# Reading a minibinder interface, mutant by mutant

An arginine stands one helical turn from a glutamate on the target, the SH3 domain-binding glutamic acid-rich-like protein from Acanthomorphata. Around these opposite charges lie an aspartate on a strand and loops bearing a methionine, a lysine and a run of serines.

The target sequence is: MVIKVYIASSSGSVAVKKHQQEVVGFLEANRISFQEVDITMLEEQRLWMYRNIPQDRQPEKGNPLPPQIFNEDHYCGDYEDFFQSKENNTVFAFLGLSSQTSVKDSES

The starting design, a helical minibinder of 79 residues, is: SEEEERLEREYEEAIRRAMRAYERAKEKVEREGDEEKLRRLEELKELAGKYMFEPADENLEKAIRVLRRVTRELEELLQ

The predicted pose of the binder on its target:
């Protein structure tokens, strides 16, 4: 399993920068393995991100903003979803990293 | 509205063109190792980034103009 966090390294948005740092910082502090995917100038990766966010979770206007969190091809959520998972102490479930012995349904 | 949809399409096209120009310019400039052009490449990436993640309900016309300028300047690095 590979957790990927889609980020913009050169965003001018204070909110985007703050949210990205909060997600990355939390994962690092809790020793959760992940990869950053910088979509500022990577068209293929940006388009993949847009296509793989479920339609009902897309914004009504504009494009989804980083950070966006995936476990391989499975969409975990955006900053707001991450923030709520942290508040509820459900971050591992949010990331699909719950015990390997307890959940096999995600594979089928 | 139809005008809002047109601006959104133009904005996405401007983003796409800037990303493609950046990729080409980056490959050339890194191969040549010109420090001045490398700094300019980073400046243009940062400028584009300020406008690539704007909410759709705001000043898309300015974002489009800036991204088109970035594209032209990136293409100049290909000279």

Every structure and outcome here reflects a computed picture of the interface, and none is an experimental measurement. Each mutant is compared with the parent sequence, meaning the best design so far, and all changes are made in the binder.

## 1. Binder position 42

Glu42, on the binder's second helix, has no stable contact with the target. With arginine in place of Glu42, is predicted binding increased, decreased or unchanged?

It is essentially unchanged, and the parent sequence stays. Arg42 finds no lasting partner either, which probably explains why the charge reversal is tolerated. Elsewhere, target Arg46 gains a salt bridge with binder Glu12 and loses its contact with binder Phe53.

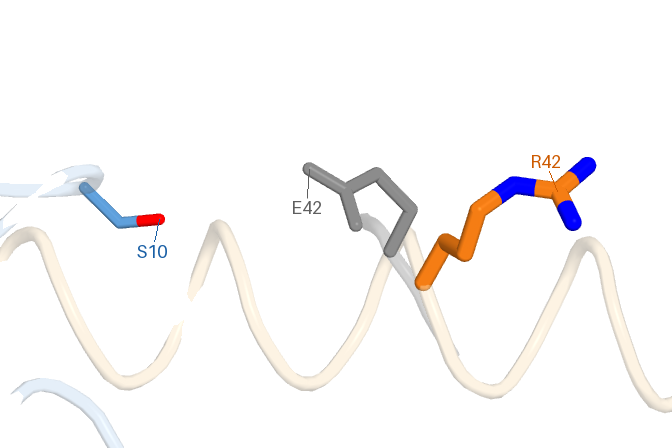
Arginine in place of binder Glu42 is shown near target Ser10, with the old side chain gray, the new one orange and the target blue. Only one of the repeated predictions is pictured each time, with dashes for its possible hydrogen bonds; the discussion ignores those that don't recur across predictions.

## 2. Binder positions 52 and 56

Binder Met52, on the second helix, rests against target Thr40 and Met41, while Ala56, in the following loop, touches target Lys61. Does tryptophan in place of Met52, together with valine in place of Ala56, leave binding unchanged?

No, predicted binding falls sharply, and both changes are dropped. The binder can no longer be placed reliably on the target, so there are no new contacts to read. Tryptophan may be too bulky for the space, but its effect cannot be separated from the valine's.

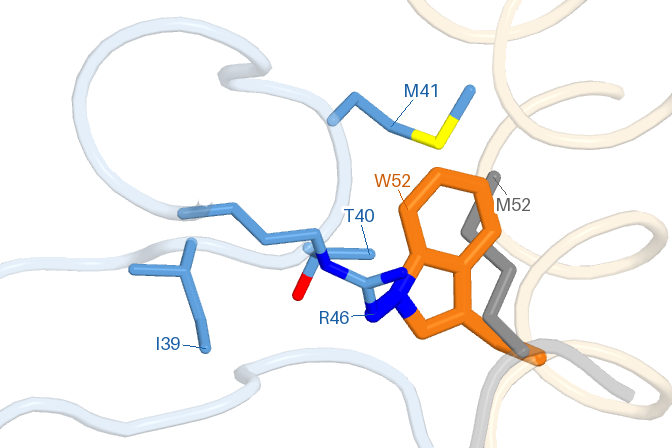
Tryptophan in place of binder Met52 is shown with target Ile39, Thr40, Met41 and Arg46.

## 3. Binder positions 54 and 56

In the binder's loop, Glu54 has no regular partner and Ala56 meets target Lys61. Can you say whether arginine in place of Glu54, with tyrosine in place of Ala56, raises binding?

It does in the prediction, and this mutant becomes the parent sequence. Arg54 only grazes target Ser13 and Leu65, while Tyr56 lies against target Lys61. Binder Glu12 gains a salt bridge to target Arg46, and the backbone of binder Phe53 hydrogen-bonds to target Ser11, although binder Lys50 and Met52 lose some packing. An aromatic ring may offer the lysine's long chain more surface than alanine does, but either change could be responsible.

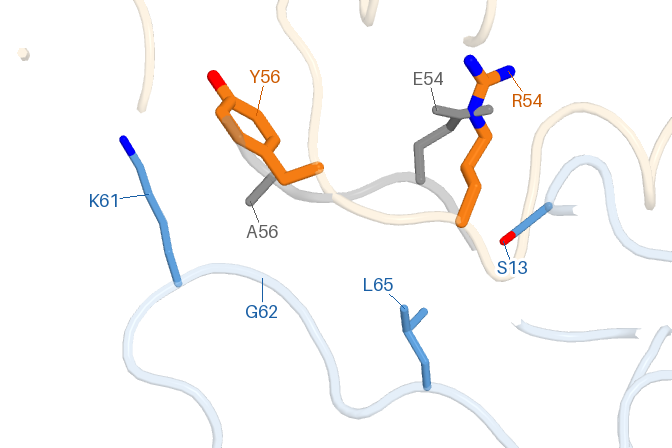
Tyrosine in place of binder Ala56 and arginine in place of Glu54 are shown with target Ser13, Lys61, Gly62 and Leu65.

## 4. Binder position 19

Consider glutamate in place of Met19, a first-helix residue that nestles against target Met41, Glu43 and Arg46. Does it raise, lower or preserve binding?

It raises predicted binding and is carried forward. Glu19 still touches target Met41 and Glu43, and now forms a salt bridge with Arg46. That pairing seems to outweigh both the nearby negative charge of Glu43 and some losses elsewhere, including hydrogen bonds to target Gly12 and Asn63.

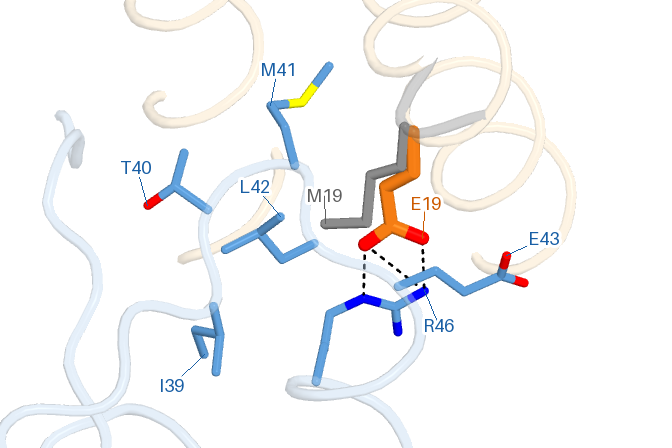
Glutamate in place of binder Met19 is shown with target residues including Met41, Glu43 and Arg46.

## 5. Binder positions 12 and 45

Binder Glu12, on the first helix, forms a salt bridge with target Arg46. Binder Lys45, on the second, pairs with target Asp38, hydrogen-bonds to Ser9 and lies along Thr40 and Met41. May I ask whether serine in place of Glu12, with methionine in place of Lys45, is bad news for binding?

Yes, it is very bad news for predicted binding, and neither change is kept. Ser12 has no stable target contact, and Met45 retains the packing without the salt bridge or hydrogen bond. Lost charge pairing is the likely cause, though this mutant alone cannot show which position matters more.

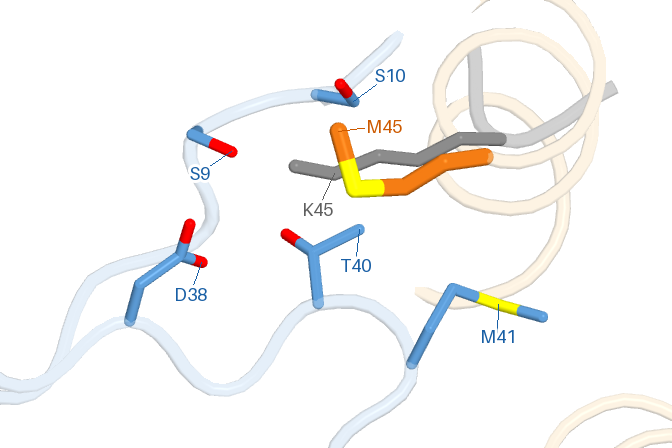
Methionine in place of binder Lys45 is shown with target Ser9, Ser10, Asp38, Thr40 and Met41.

## 6. Binder positions 19 and 20

Binder Glu19 pairs with target Arg46, and its neighbor Arg20 pairs with target Glu43. Does glutamine in place of Glu19, with glutamate in place of Arg20, leave binding unchanged?

No, modelled binding drops steeply, so the parent sequence stands. Gln19 hydrogen-bonds to target Arg46 and the backbone of Thr40, but carries no charge. Glu20 loses hold of the target, and binder Arg16 also loses its salt bridge to target Glu43. The new hydrogen bonds apparently cannot make up for the disrupted network of charges.

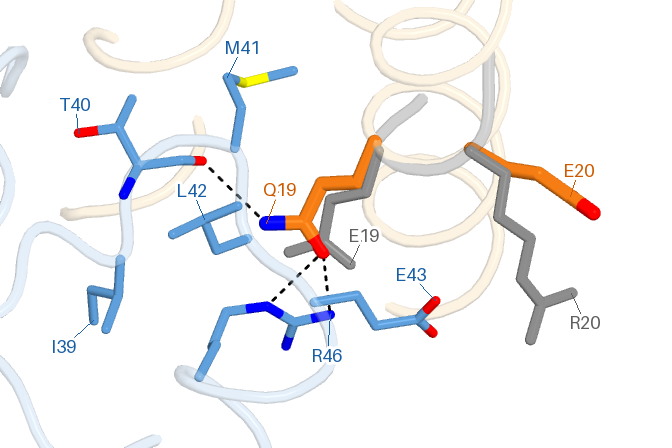
Glutamine in place of binder Glu19 and glutamate in place of Arg20 are shown with target residues including Thr40, Glu43 and Arg46.

## 7. Binder position 46

Binder Glu46, on the second helix, leans on target Ser10. Would you say that lysine in place of Glu46 raises binding?

It doesn't; predicted binding is about flat, and the change is left behind. Lys46 only brushes target Ser10, while binder Lys45 picks up contact with that serine. An uncharged partner plausibly has little preference between these two long, polar side chains.

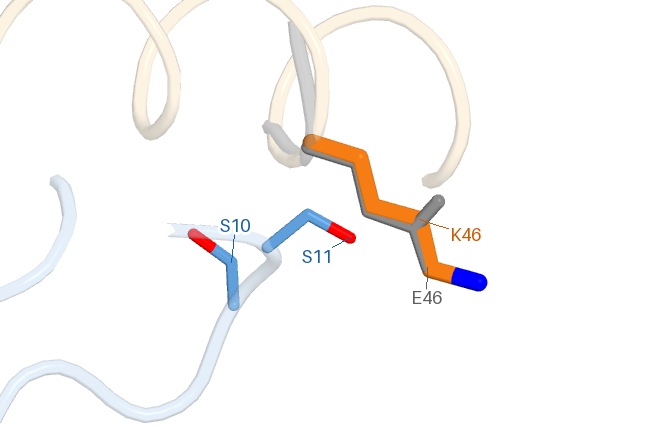
Lysine in place of binder Glu46 is shown with target Ser10 and Ser11.

## 8. Binder position 78

Consider methionine in place of Leu78, which sits on the binder's third helix without any persistent target contact. Does it raise, lower or preserve binding?

It roughly preserves computed binding, and the parent sequence remains. Met78 also stays clear of the target, so exchanging these hydrophobic side chains probably leaves the interface undisturbed.

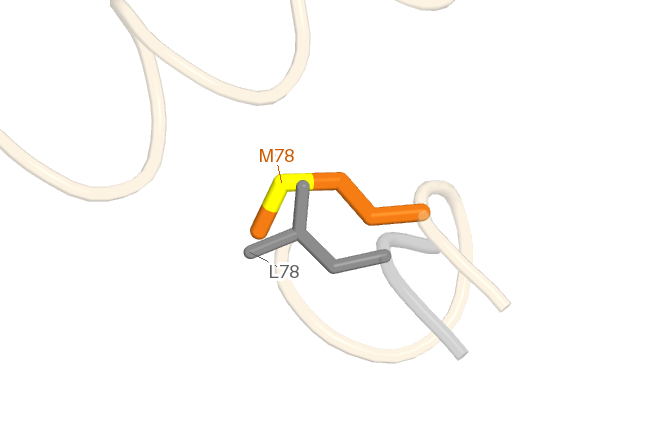
Methionine in place of binder Leu78 is shown with no target residue near enough to draw.

## 9. Binder position 52

In the current parent sequence, Met52 makes only glancing contact with target Ile39, Met41 and Arg46. With isoleucine in place of Met52, is predicted binding increased, decreased or unchanged?

It is greatly increased, and this mutant becomes the parent sequence. Ile52 itself merely skims target Met41 and Arg46, so its own contacts do not explain the gain. Nearby, binder Lys50 and Phe53 settle against target Ser11, and the backbone of binder Glu46 hydrogen-bonds to target Ser10, while binder Lys45 loses its bond to target Ser9. The compact, branched side chain may help the second helix sit better against the serine loop.

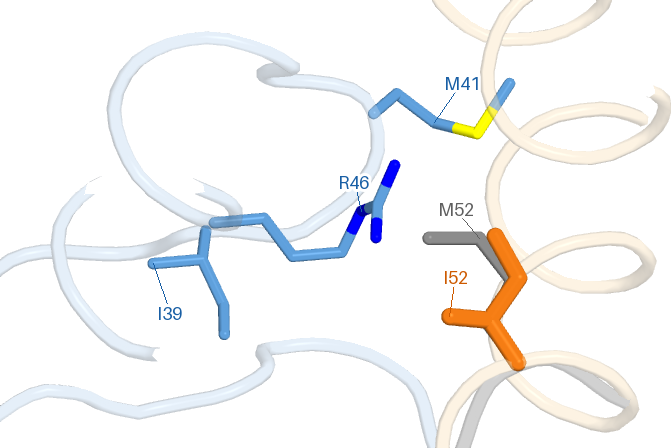
Isoleucine in place of binder Met52 is shown with target Ile39, Met41 and Arg46.

## 10. Binder positions 19 and 53

Binder Glu19 pairs with target Arg46. Phe53, in the binder's loop, fits among target Ala8, Ser11, Ile39, Thr40, Arg46 and Pro66. Might lysine in place of Glu19, with tyrosine in place of Phe53, be bad news for binding?

Yes, predicted binding is far weaker, and both changes are discarded. Lys19 forms a salt bridge with target Glu43 but brings positive charge close to Arg46, and binder Arg16 loses its hold on Glu43. Tyr53 keeps the ring's contacts and adds a hydrogen bond to the backbone of target Ile39. The charge reversal looks the likelier culprit, although a cost from burying the tyrosine hydroxyl cannot be excluded.

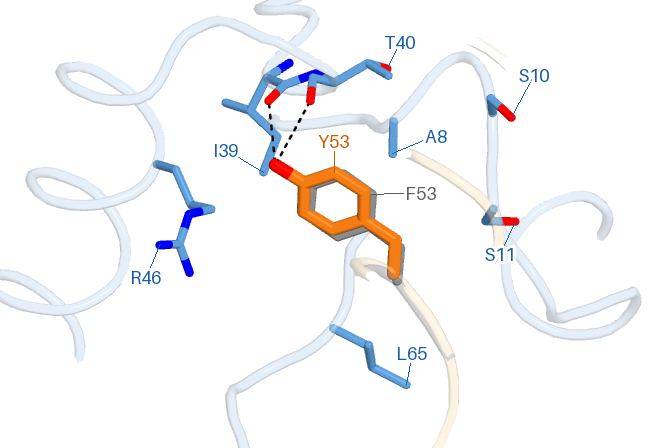
Tyrosine in place of binder Phe53 is shown with target residues including Ala8, Ser11, Ile39, Thr40 and Arg46.

## 11. Binder position 56

Binder Tyr56 lies against Lys61 and Gly62 in a target loop. Does aspartate in place of Tyr56 leave binding unchanged?

No, predicted binding goes down, and tyrosine stays. Although aspartate could in principle pair with a lysine, Asp56 makes no lasting target contact. Binder Phe53 also loses touch with target Arg46, and binder Arg54 with target Gly12. This spot appears to reward a broad packing surface more than a short, charged side chain.

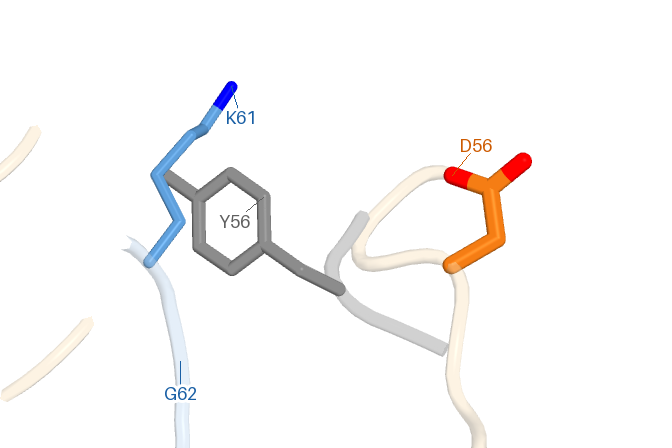
Aspartate in place of binder Tyr56 is shown with target Lys61 and Gly62.

## 12. Binder positions 19 and 46

Binder Glu19 touches target Met41 and Glu43 and pairs with Arg46, while binder Glu46 meets target Ser10 through packing and a backbone hydrogen bond. Can you say whether valine in place of Glu19, with tryptophan in place of Glu46, raises binding?

It doesn't; it lowers modelled binding a great deal, and neither change is kept. Val19 reaches only target Met41. Trp46 spreads over target Ser10, Ser11 and Gly12, but the hydrogen bond to Ser10 disappears, as does the backbone bond between binder Phe53 and target Gly12. The missing salt bridge, crowding at the serine loop or both could account for the drop.

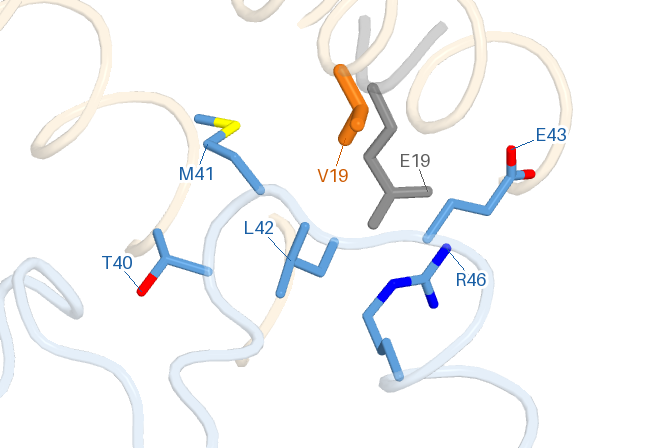
Valine in place of binder Glu19 is shown with target residues including Met41, Glu43 and Arg46.

## 13. Binder position 4

Consider threonine in place of Glu4, which lies early in the first helix and now only just reaches target Lys61. Does it raise, lower or preserve binding?

It leaves predicted binding about where it was, and the parent sequence is retained. Thr4 has no stable target contact, suggesting that the glutamate's faint touch contributes little.

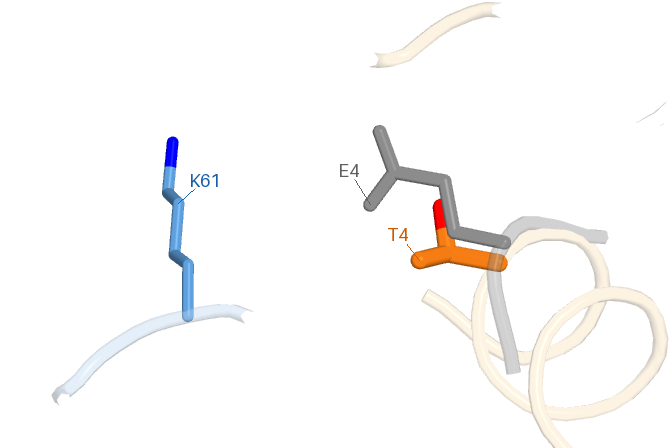
Threonine in place of binder Glu4 is shown with target Lys61.

## 14. Binder position 12

Binder Glu12 holds a salt bridge with target Arg46. With aspartate in place of Glu12, is predicted binding increased, decreased or unchanged?

It is effectively unchanged, and glutamate stays. The shorter Asp12 gives up the salt bridge and only grazes target Asn63. That bridge seems dispensable, perhaps because binder Glu19 already pairs with the same arginine. By inference, losing Lys45 is the likelier cause of the fifth mutant's decline.

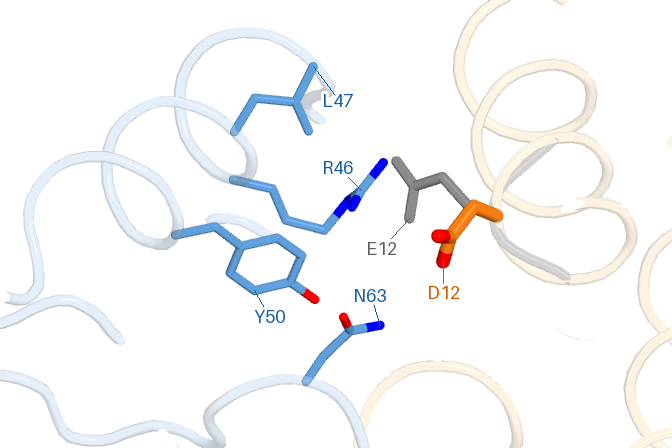
Aspartate in place of binder Glu12 is shown with target Arg46, Leu47, Tyr50 and Asn63.

## 15. Binder positions 50 and 53

Binder Lys50, on the second helix, rests on target Ser11 and Gly12, while binder Phe53 reaches from that serine loop to target Ile39, Thr40, Arg46 and Pro66. May I ask whether asparagine in place of Lys50, with threonine in place of Phe53, is bad news for binding?

No, the prediction is neither good nor bad news, and the parent sequence stands. Asn50 hydrogen-bonds to the backbone of target Gly12. Thr53 lets go of target Ile39, Thr40 and Arg46, but touches Ala8, Ser11, Val16 and Pro66 and makes a backbone hydrogen bond to Ser11. The new contacts may offset the loss of the ring, though neither change is tested alone.

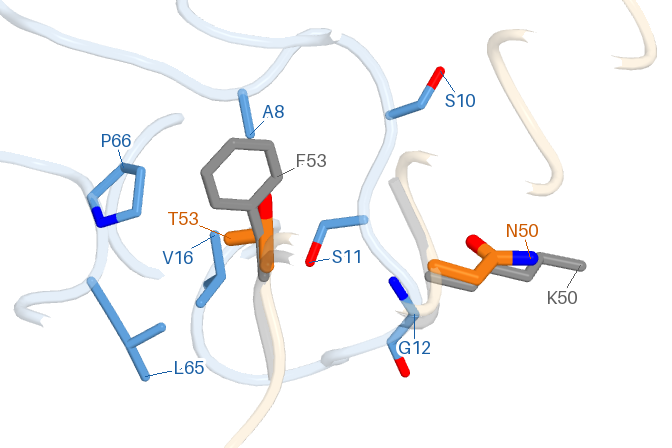
Threonine in place of binder Phe53 and asparagine in place of Lys50 are shown with target residues including Ala8, Ser11, Gly12, Val16 and Pro66.

## 16. Binder position 15

Binder Ile15, on the first helix, presses against target Arg46. Does glutamine in place of Ile15 leave binding unchanged?

No, predicted binding falls a long way, and the change is dropped. No dependable arrangement of the complex emerges, so contacts cannot explain the result. Isoleucine may give hydrophobic support to the arginine's carbon chain, or to the binder's own helices, that polar glutamine cannot supply.

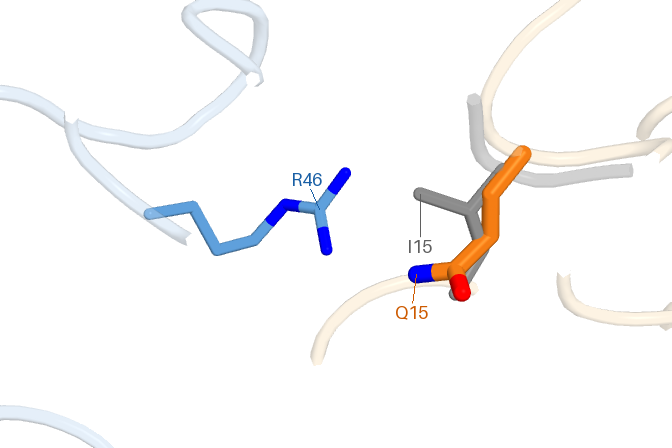
Glutamine in place of binder Ile15 is shown with target Arg46.

## What this target wants from a binder

The best design overall is the ninth mutant, predicted to bind far better than the starting design, with a confidently modelled interface. It carries glutamate in place of Met19, isoleucine in place of Met52, arginine in place of Glu54 and tyrosine in place of Ala56.

Its sequence is: SEEEERLEREYEEAIRRAERAYERAKEKVEREGDEEKLRRLEELKELAGKYIFRPYDENLEKAIRVLRRVTRELEELLQ

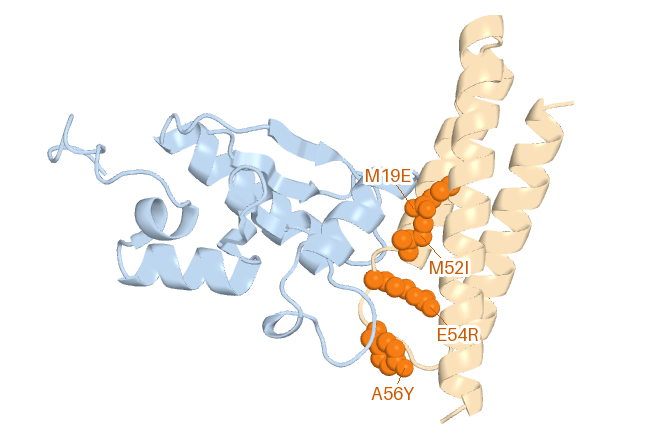
The whole final complex is shown with the target pale blue, the binder pale orange and the side chains changed from the start as orange spheres.

On the binder's first helix, the predictions favor complementary charges: glutamate at position 19 for target Arg46, and arginines at 16 and 20 for target Glu43, with hydrophobic Ile15 alongside. On the second helix, they favor isoleucine at 52 and probably lysine at 45, opposite target Asp38. Binder Tyr22 and Ala48 cover target Met41, though neither is tested.

In the binder's loop, the predictions favor tyrosine at 56 against target Lys61 and Gly62. Binder Phe53 makes broad contact, yet threonine serves about as well when accompanied by asparagine at 50. The single changes at binder positions 4, 12, 42, 46 and 78 make little computed difference.

The predictions argue against glutamine at binder position 15 and aspartate at 56. With less certainty, because the evidence comes from paired changes, they also argue against giving up the negative charge at 19, removing the positive charge at 20 or 45, and putting bulky tryptophan at 46 or 52.